Target, histone-like protein p6: MAKMMQREITKTTVNVAKMVMVDGEVQVEQLPSETFVGNLTMEQAQWRMKRKYKGEPVQVVSVEPNTEVYELPVEKFLEVATVRVEKDEDQEEQTEAPEEQVAE

Starting design, an 83-residue minibinder: QHRSIRVRVRGLSRLEQGLVFRLMMSSSGKSFEQLVAIIERYAREYGISEKAYRALRLFARLWEAIVRGVREARREAQAAARQ

Co-folded model of the target and the binder:
Amino acid sequence: MAKMMQREITKTTVNVAKMVMVDGEVQVEQLPSETFVGNLTMEQAQWRMKRKYKGEPVQVVSVEPNTEVYELPVEKFLEVATVRVEKDEDQEEQTEAPEEQVAE
Amino acid sequence: QHRSIRVRVRGLSRLEQGLVFRLMMSSSGKSFEQLVAIIERYAREYGISEKAYRALRLFARLWEAIVRGVREARREAQAAARQ
């Protein structure tokens, strides 16, 4: 039997609605969902969706993380994987944006 | 598919219509009970009409239903993907 290895991958599905006021009525219109690799919080999702739909009154309906465990033969992994060069000290990240905003 | 849900605000004062919109724009991540708590605060702070109170609670119920429906649809899609 081939040796197997496991990896967990989290993807987050963000569901969004647009709030519309027409003729003295308020309507809620669901918009297409989006899926991101990683675990997004409600605040992060709100920030991303408000930027995507700039100028539109959108609200995130739900943030649905799902973690799946993938299995593959170790041999297959070694065929495609590369060795990561480890950095010694400084944090190299891209976390300066987004800024956290209070939900409205 | 999901249907548009409508809340009538015609006949409410300008202040009350603004409160409905403010609640809408504060809805992300909130349960029905959390939205009701906000509505009760509006009632205490502004003295809203019974019609406005009903409209605000209707929105809170509709929002809860949308959140529930989206979660149910996701579970169904996830189950189907595992087939």

The site lies mostly on the target's strands. The binder's first strand and the following loop pair backbone to backbone with target Gly24, Val26 and Val28. Its first and third helices cover a largely nonpolar surface that includes target Met19, Met21 and Val61, bordered by the polar target residues Gln46, Gln59 and Glu64.

All structures and binding outcomes here are computed predictions, not assay results. Each variant is compared with the parent sequence, meaning the best design so far. Residues belong to the binder unless marked as the target's.

What happens with tryptophan in place of Val67, in the third helix?

Result: The replacement is expected to hurt. Valine rests against target Val61, whereas the variant cannot be placed reliably on the target. The large indole ring probably needs more room than this spot offers.

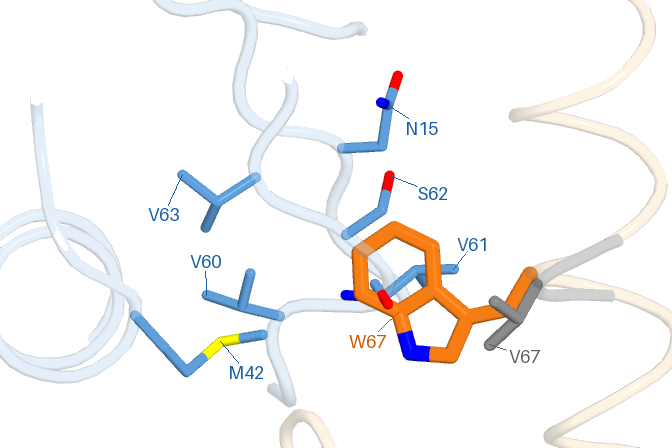
Tryptophan (orange) in place of Val67 (gray), with the variant laid onto the parent's pose near target Val60, Val61 and Ser62 (blue). Here and below, any dashes link polar atoms that lie close in one sampled model; the text goes by what most predictions agree on, which may be fewer bonds.

How does tyrosine fare in place of Val9, in the loop after the first strand?

Result: It is predicted to be tolerated, and the parent sequence stays. Tyrosine keeps the backbone hydrogen bond to target Gly24 and adds contact with target Met21 and Glu25, while Arg74 loses a hydrogen bond elsewhere. Covering more surface here brings no evident advantage.

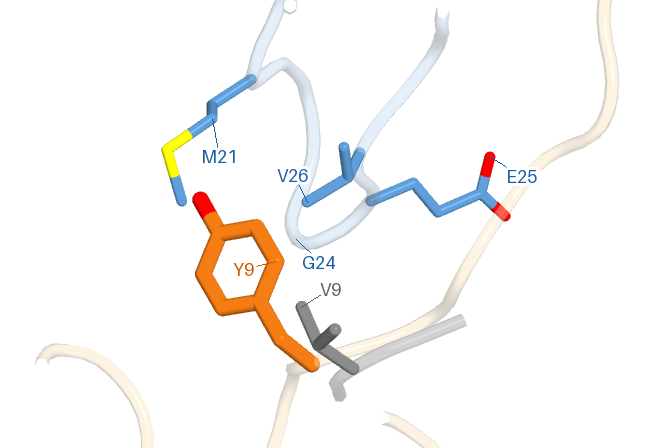
Tyrosine in place of Val9, with target Met21, Gly24, Glu25 and Val26.

What is the effect of leucine in place of Val67?

Result: A predicted loss. Valine's contact with target Val61 again gives way to an uncertain binding arrangement. Leucine is also nonpolar and only one carbon larger, which suggests that size and shape are tightly constrained here.

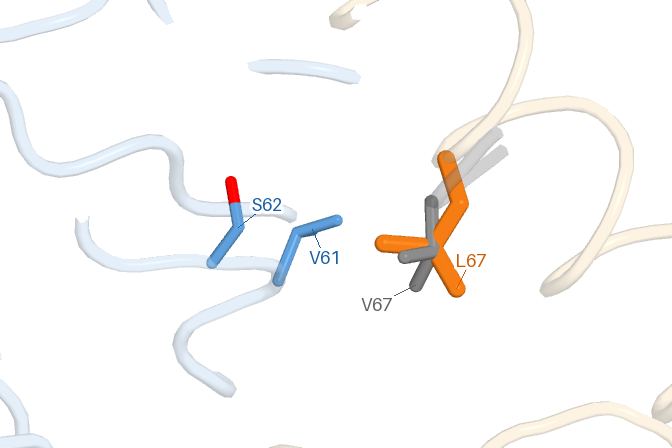
Leucine in place of Val67, with target Val61 and Ser62.

What follows from asparagine in place of Ser26, in the first helix?

Result: The prediction is essentially unchanged, and serine stays. Both side chains only graze target Gln59, so this exchange of small polar groups probably has little to act on.

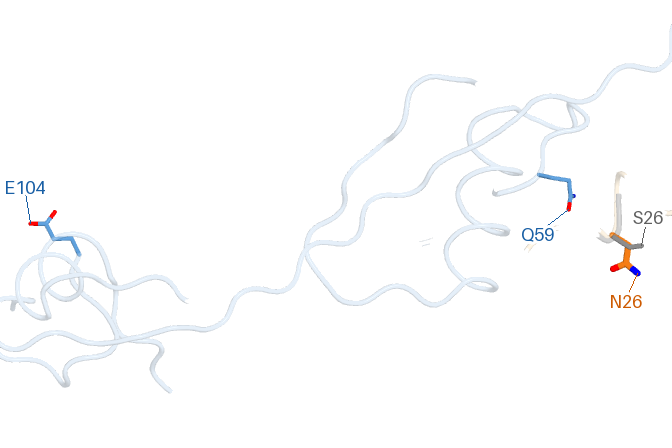
Asparagine in place of Ser26, with target Gln59 and Glu104.

How does aspartate fare in place of Ser28, in the loop after the first helix?

Result: The variant is less likely to bind, by the model. Serine hydrogen-bonds to target Gln46 and Gln59 and to the backbone of target Val60. With aspartate, no dependable pose emerges. A negative charge may be costly to bury among these neutral partners.

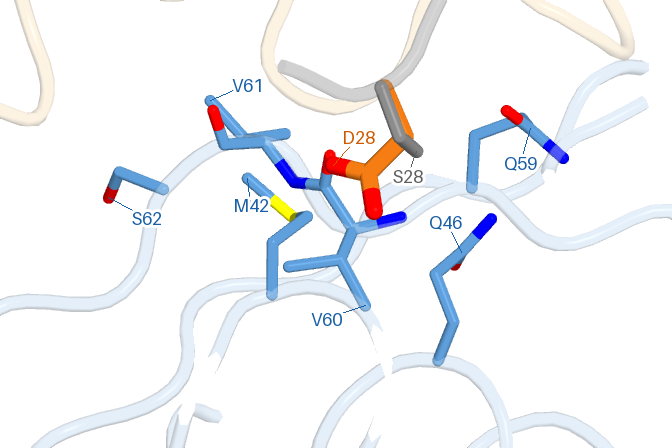
Aspartate in place of Ser28, with the variant laid onto the parent's pose near target Gln46, Gln59 and Val60.

What happens with leucine in place of Ile66, in the third helix?

Result: The modelled interface improves greatly, and this variant becomes the parent sequence. Leucine keeps isoleucine's contacts with target Gln30 and Val61 but leaves target Val28, against which Ile5 now packs. These shifts do not explain so large a gain. Leucine branches farther from the backbone and generally suits a helix better, which may contribute.

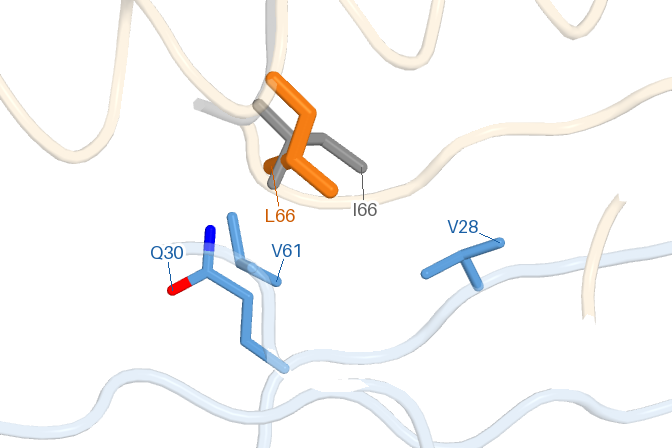
Leucine in place of Ile66, with target Val28, Gln30 and Val61.

What is the effect of phenylalanine in place of Leu66?

Result: A predicted gain, which is carried forward. The ring retains target Gln30 and Val61 and also reaches target Ala17 and Val28, while Val7 and Phe21 add packing elsewhere. A larger nonpolar side chain appears to fill this patch more completely.

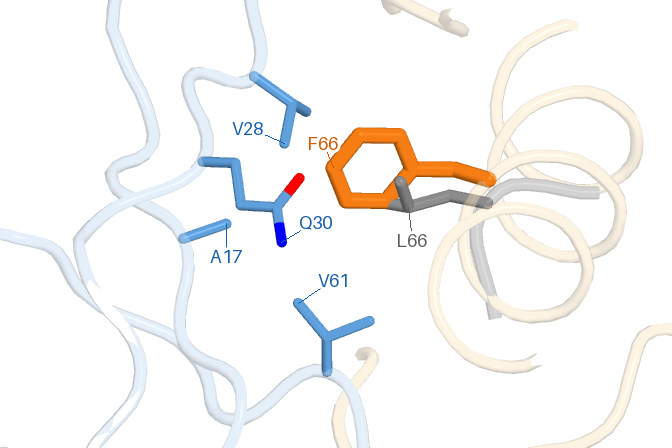
Phenylalanine in place of Leu66, with target Ala17, Val28, Gln30 and Val61.

What follows from lysine in place of Trp63, in the third helix?

Result: The replacement is predicted to be severely damaging. Tryptophan lies across target Met19 and Val61, and with lysine the model finds no convincing placement for the binder. A slender, charged chain is presumably a poor substitute for a broad ring on this hydrophobic surface.

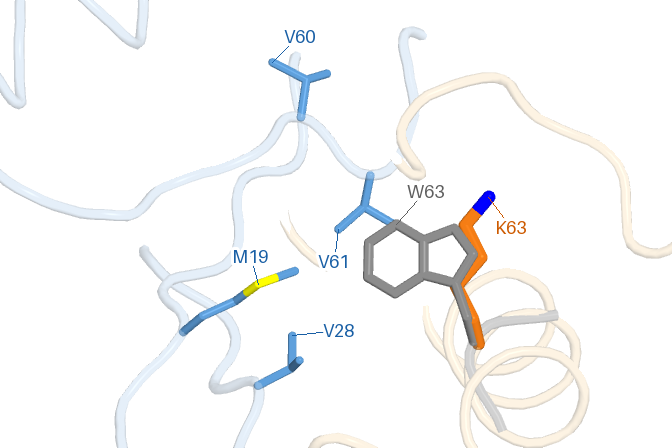
Lysine in place of Trp63, with target Met19, Val28, Val60 and Val61.

How does threonine fare in place of Arg10, in the loop after the first strand?

Result: It is predicted to be tolerated, but is not adopted. Arginine's hydrogen bond to the backbone of target Asp23 disappears, while the backbone pairing with target Gly24 survives. The long, charged side chain seems dispensable.

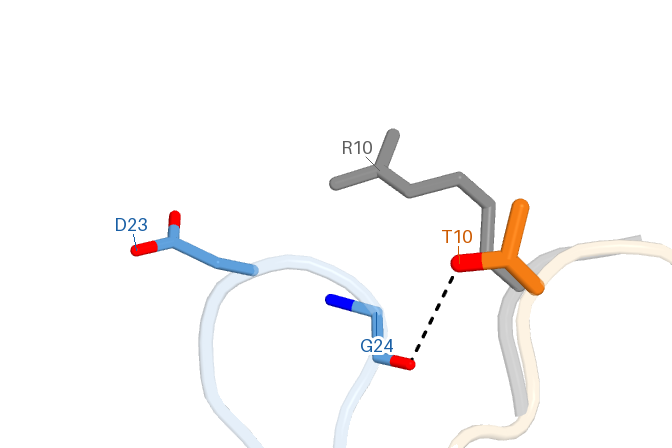
Threonine in place of Arg10, with target Asp23 and Gly24.

What happens with asparagine in place of Val67?

Result: The modelled interface deteriorates sharply. Asparagine loses valine's hold on target Val61 and finds no consistent partner, while Val9 and Phe21 also shed contacts. Taken with tryptophan and leucine, this suggests that position 67 needs to be both compact and nonpolar.

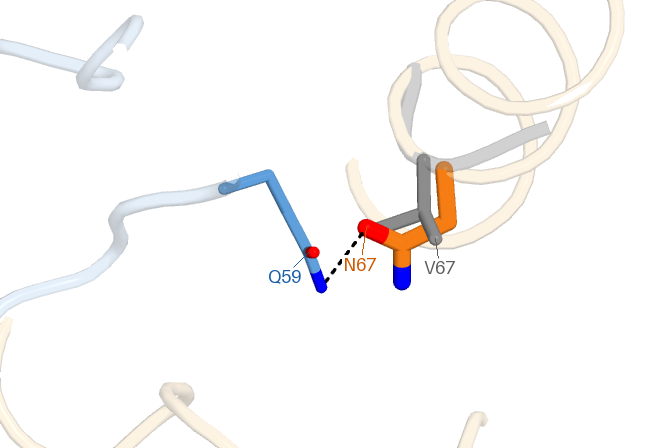
Asparagine in place of Val67, with the parent binder laid onto the variant's pose and target Gln59 shown.

What is the effect of proline in place of Arg71, in the third helix?

Result: It is expected to hurt. Arginine lies against target Ser62, whereas proline only brushes target Asn15, Ser62 and Glu64. Nearby, Arg74 stops packing against target Glu64. Proline lacks the backbone hydrogen that a helix uses for bonding, so it may distort this stretch.

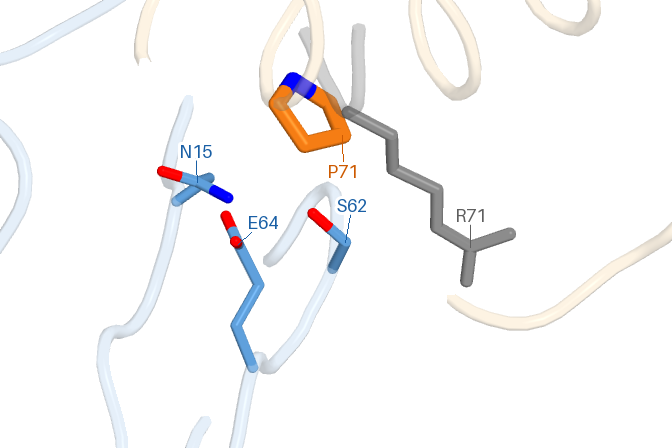
Proline in place of Arg71, with target Asn15, Ser62 and Glu64.

What follows from threonine in place of Arg74, farther along the third helix?

Result: The variant is more likely to bind, by the model, and becomes the parent sequence. Threonine still touches target Thr13 and Glu64, giving up arginine's hydrogen bond to the first and salt bridge to the second, and it hydrogen-bonds to target Asn15. Arg71 and Arg75 now form salt bridges with target Glu64. The shorter residue may therefore supply its own polar contact while freeing the acid for its neighbours.

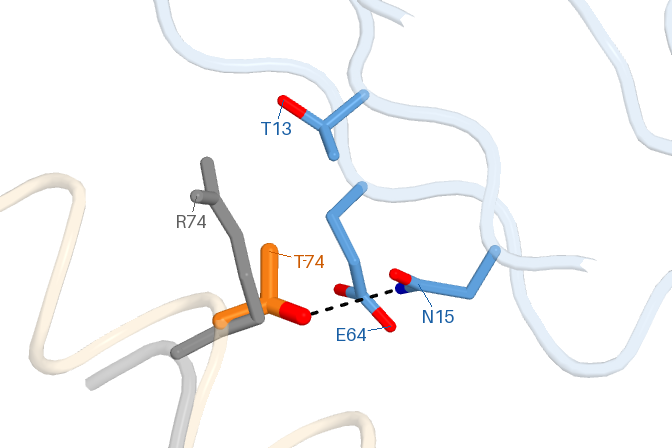
Threonine in place of Arg74, with target Thr13, Asn15 and Glu64.

How does methionine fare in place of Phe66?

Result: Predicted binding is about level, and phenylalanine stays. Methionine keeps target Val28 and Val61 and trades target Ala17 for target Gln30. An aromatic ring seems unnecessary if another long, nonpolar side chain can span the patch.

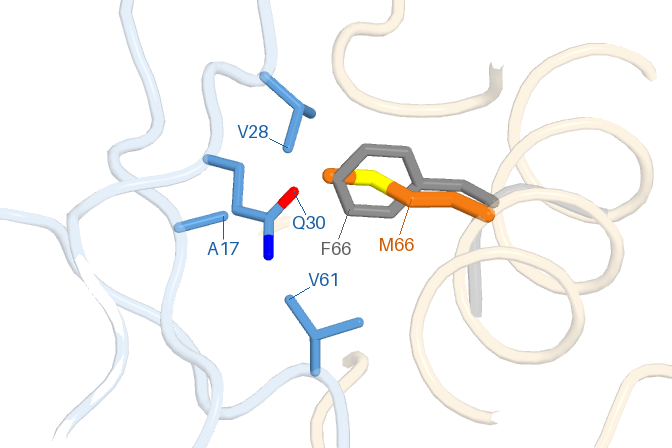
Methionine in place of Phe66, with target Ala17, Val28, Gln30 and Val61.

What happens with asparagine in place of Val9?

Result: There is no clear predicted gain or loss, so valine remains. Asparagine gives up packing against target Val26, adds a hydrogen bond to the backbone of target Glu25 and preserves the pairing with target Gly24. As with tyrosine, the backbone appears to matter more than the side chain.

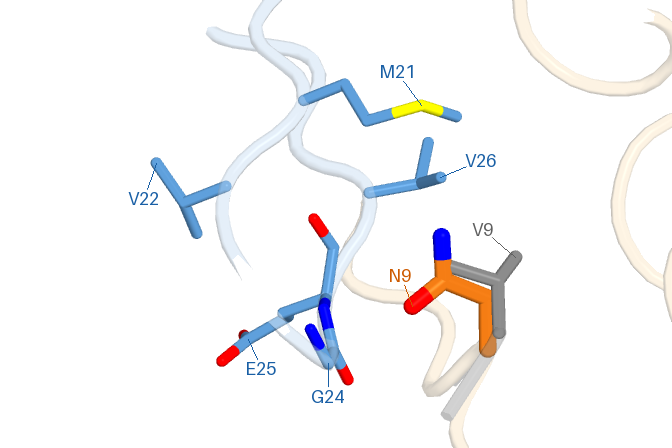
Asparagine in place of Val9, with target Gly24, Glu25 and Val26.

What is the effect of proline in place of Arg71, now that the parent sequence carries Thr74?

Result: The modelled interface deteriorates here too. Proline touches target Glu64 but cannot form arginine's salt bridge, and contact with target Ser62 is lost. Thr74 also stops packing against target Thr13 and Glu64. Position 74 is disturbed in both backgrounds, consistent with a distorted helix.

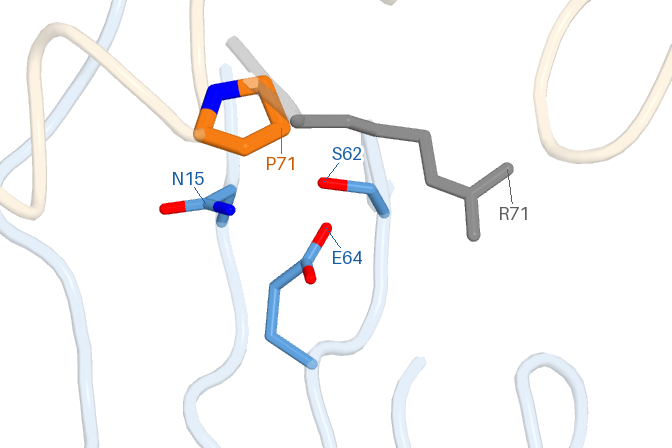
Proline in place of Arg71 in the Thr74 parent, with target Asn15, Ser62 and Glu64.

What follows from glutamate in place of Ser4, just before the first strand?

Result: It is expected to make little difference, and is not carried forward. Either residue makes only glancing contact with target Val28, so the added charge probably stays in solvent at the rim of the site.

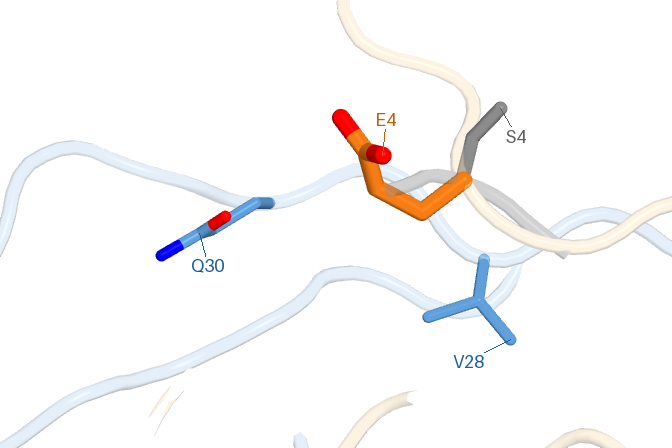
Glutamate in place of Ser4, with target Val28 and Gln30.

How does lysine fare in place of Arg71?

Result: The replacement is predicted to be tolerated, and arginine stays. Lysine keeps the packing against target Ser62 and Glu64 without the salt bridge. That bridge thus seems optional, supporting the inference that proline's cost comes from its backbone or its short reach.

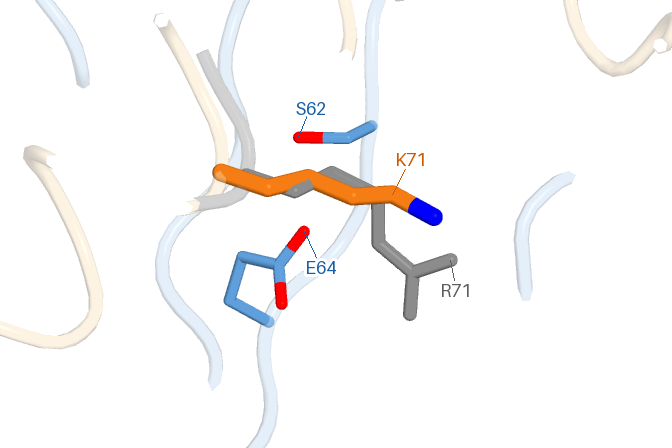
Lysine in place of Arg71, with target Ser62 and Glu64.

What happens with tryptophan in place of Ser28?

Result: The variant is about as likely to bind, by the model, and serine is retained. Serine's hydrogen bonds vanish, but the ring lies against target Met42, Gln46 and Gln59, which may compensate. Since so bulky a residue is accommodated, aspartate's predicted loss more plausibly reflects charge than size.

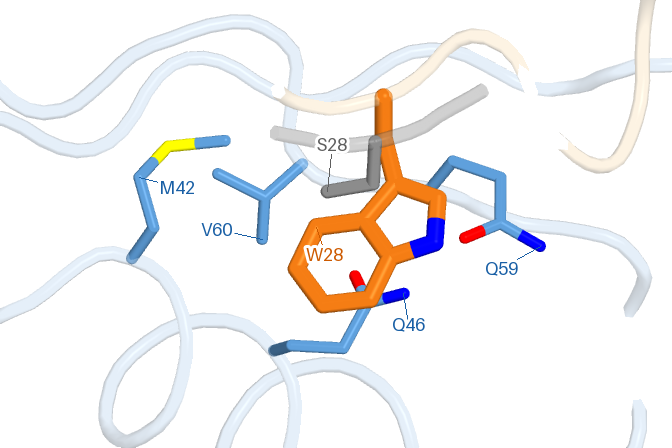
Tryptophan in place of Ser28, with target Met42, Gln46, Gln59 and Val60.

The best design overall has phenylalanine in place of Ile66 and threonine in place of Arg74. It shows a large predicted gain over the start, and its interface is modelled with confidence.

Final sequence: QHRSIRVRVRGLSRLEQGLVFRLMMSSSGKSFEQLVAIIERYAREYGISEKAYRALRLFARLWEAFVRGVREATREAQAAARQ

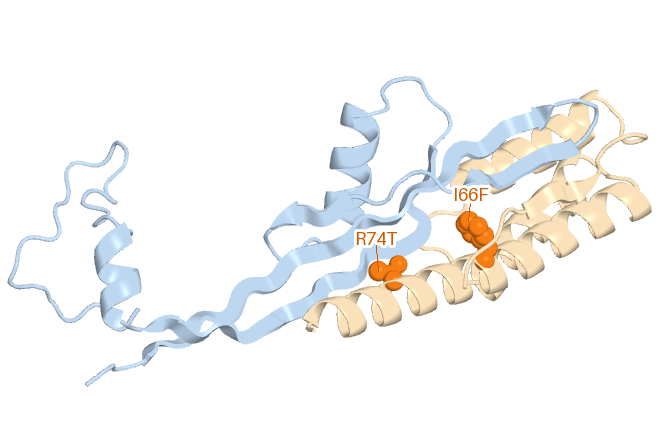
The final complex, with the target pale blue, the binder pale orange and the changed side chains, Phe66 and Thr74, as orange spheres.

The predictions favor a binder whose third helix fits closely over the nonpolar surface around target Val61. That means a broad hydrophobic side chain such as tryptophan at 63, a compact valine at 67, and phenylalanine or methionine at 66, where leucine does less well and isoleucine much less well. Phe21, Met24 and Met25 complete the cover over target Met19, although no variant tests them.

Toward target Glu64, the model prefers an unbroken helix with arginine or lysine at 71 and threonine at 74, within reach of target Asn15. Along the target's strand edge, positions 5, 7, 9 and 10 supply backbone hydrogen bonds, and the side chains at 9 and 10 have some freedom, as do those at the peripheral positions 4 and 26. Position 28 can offer either serine's hydrogen bonds or tryptophan's packing. The replacements to avoid, by these predictions, are lysine at 63, larger or polar residues at 67, aspartate at 28 and proline at 71.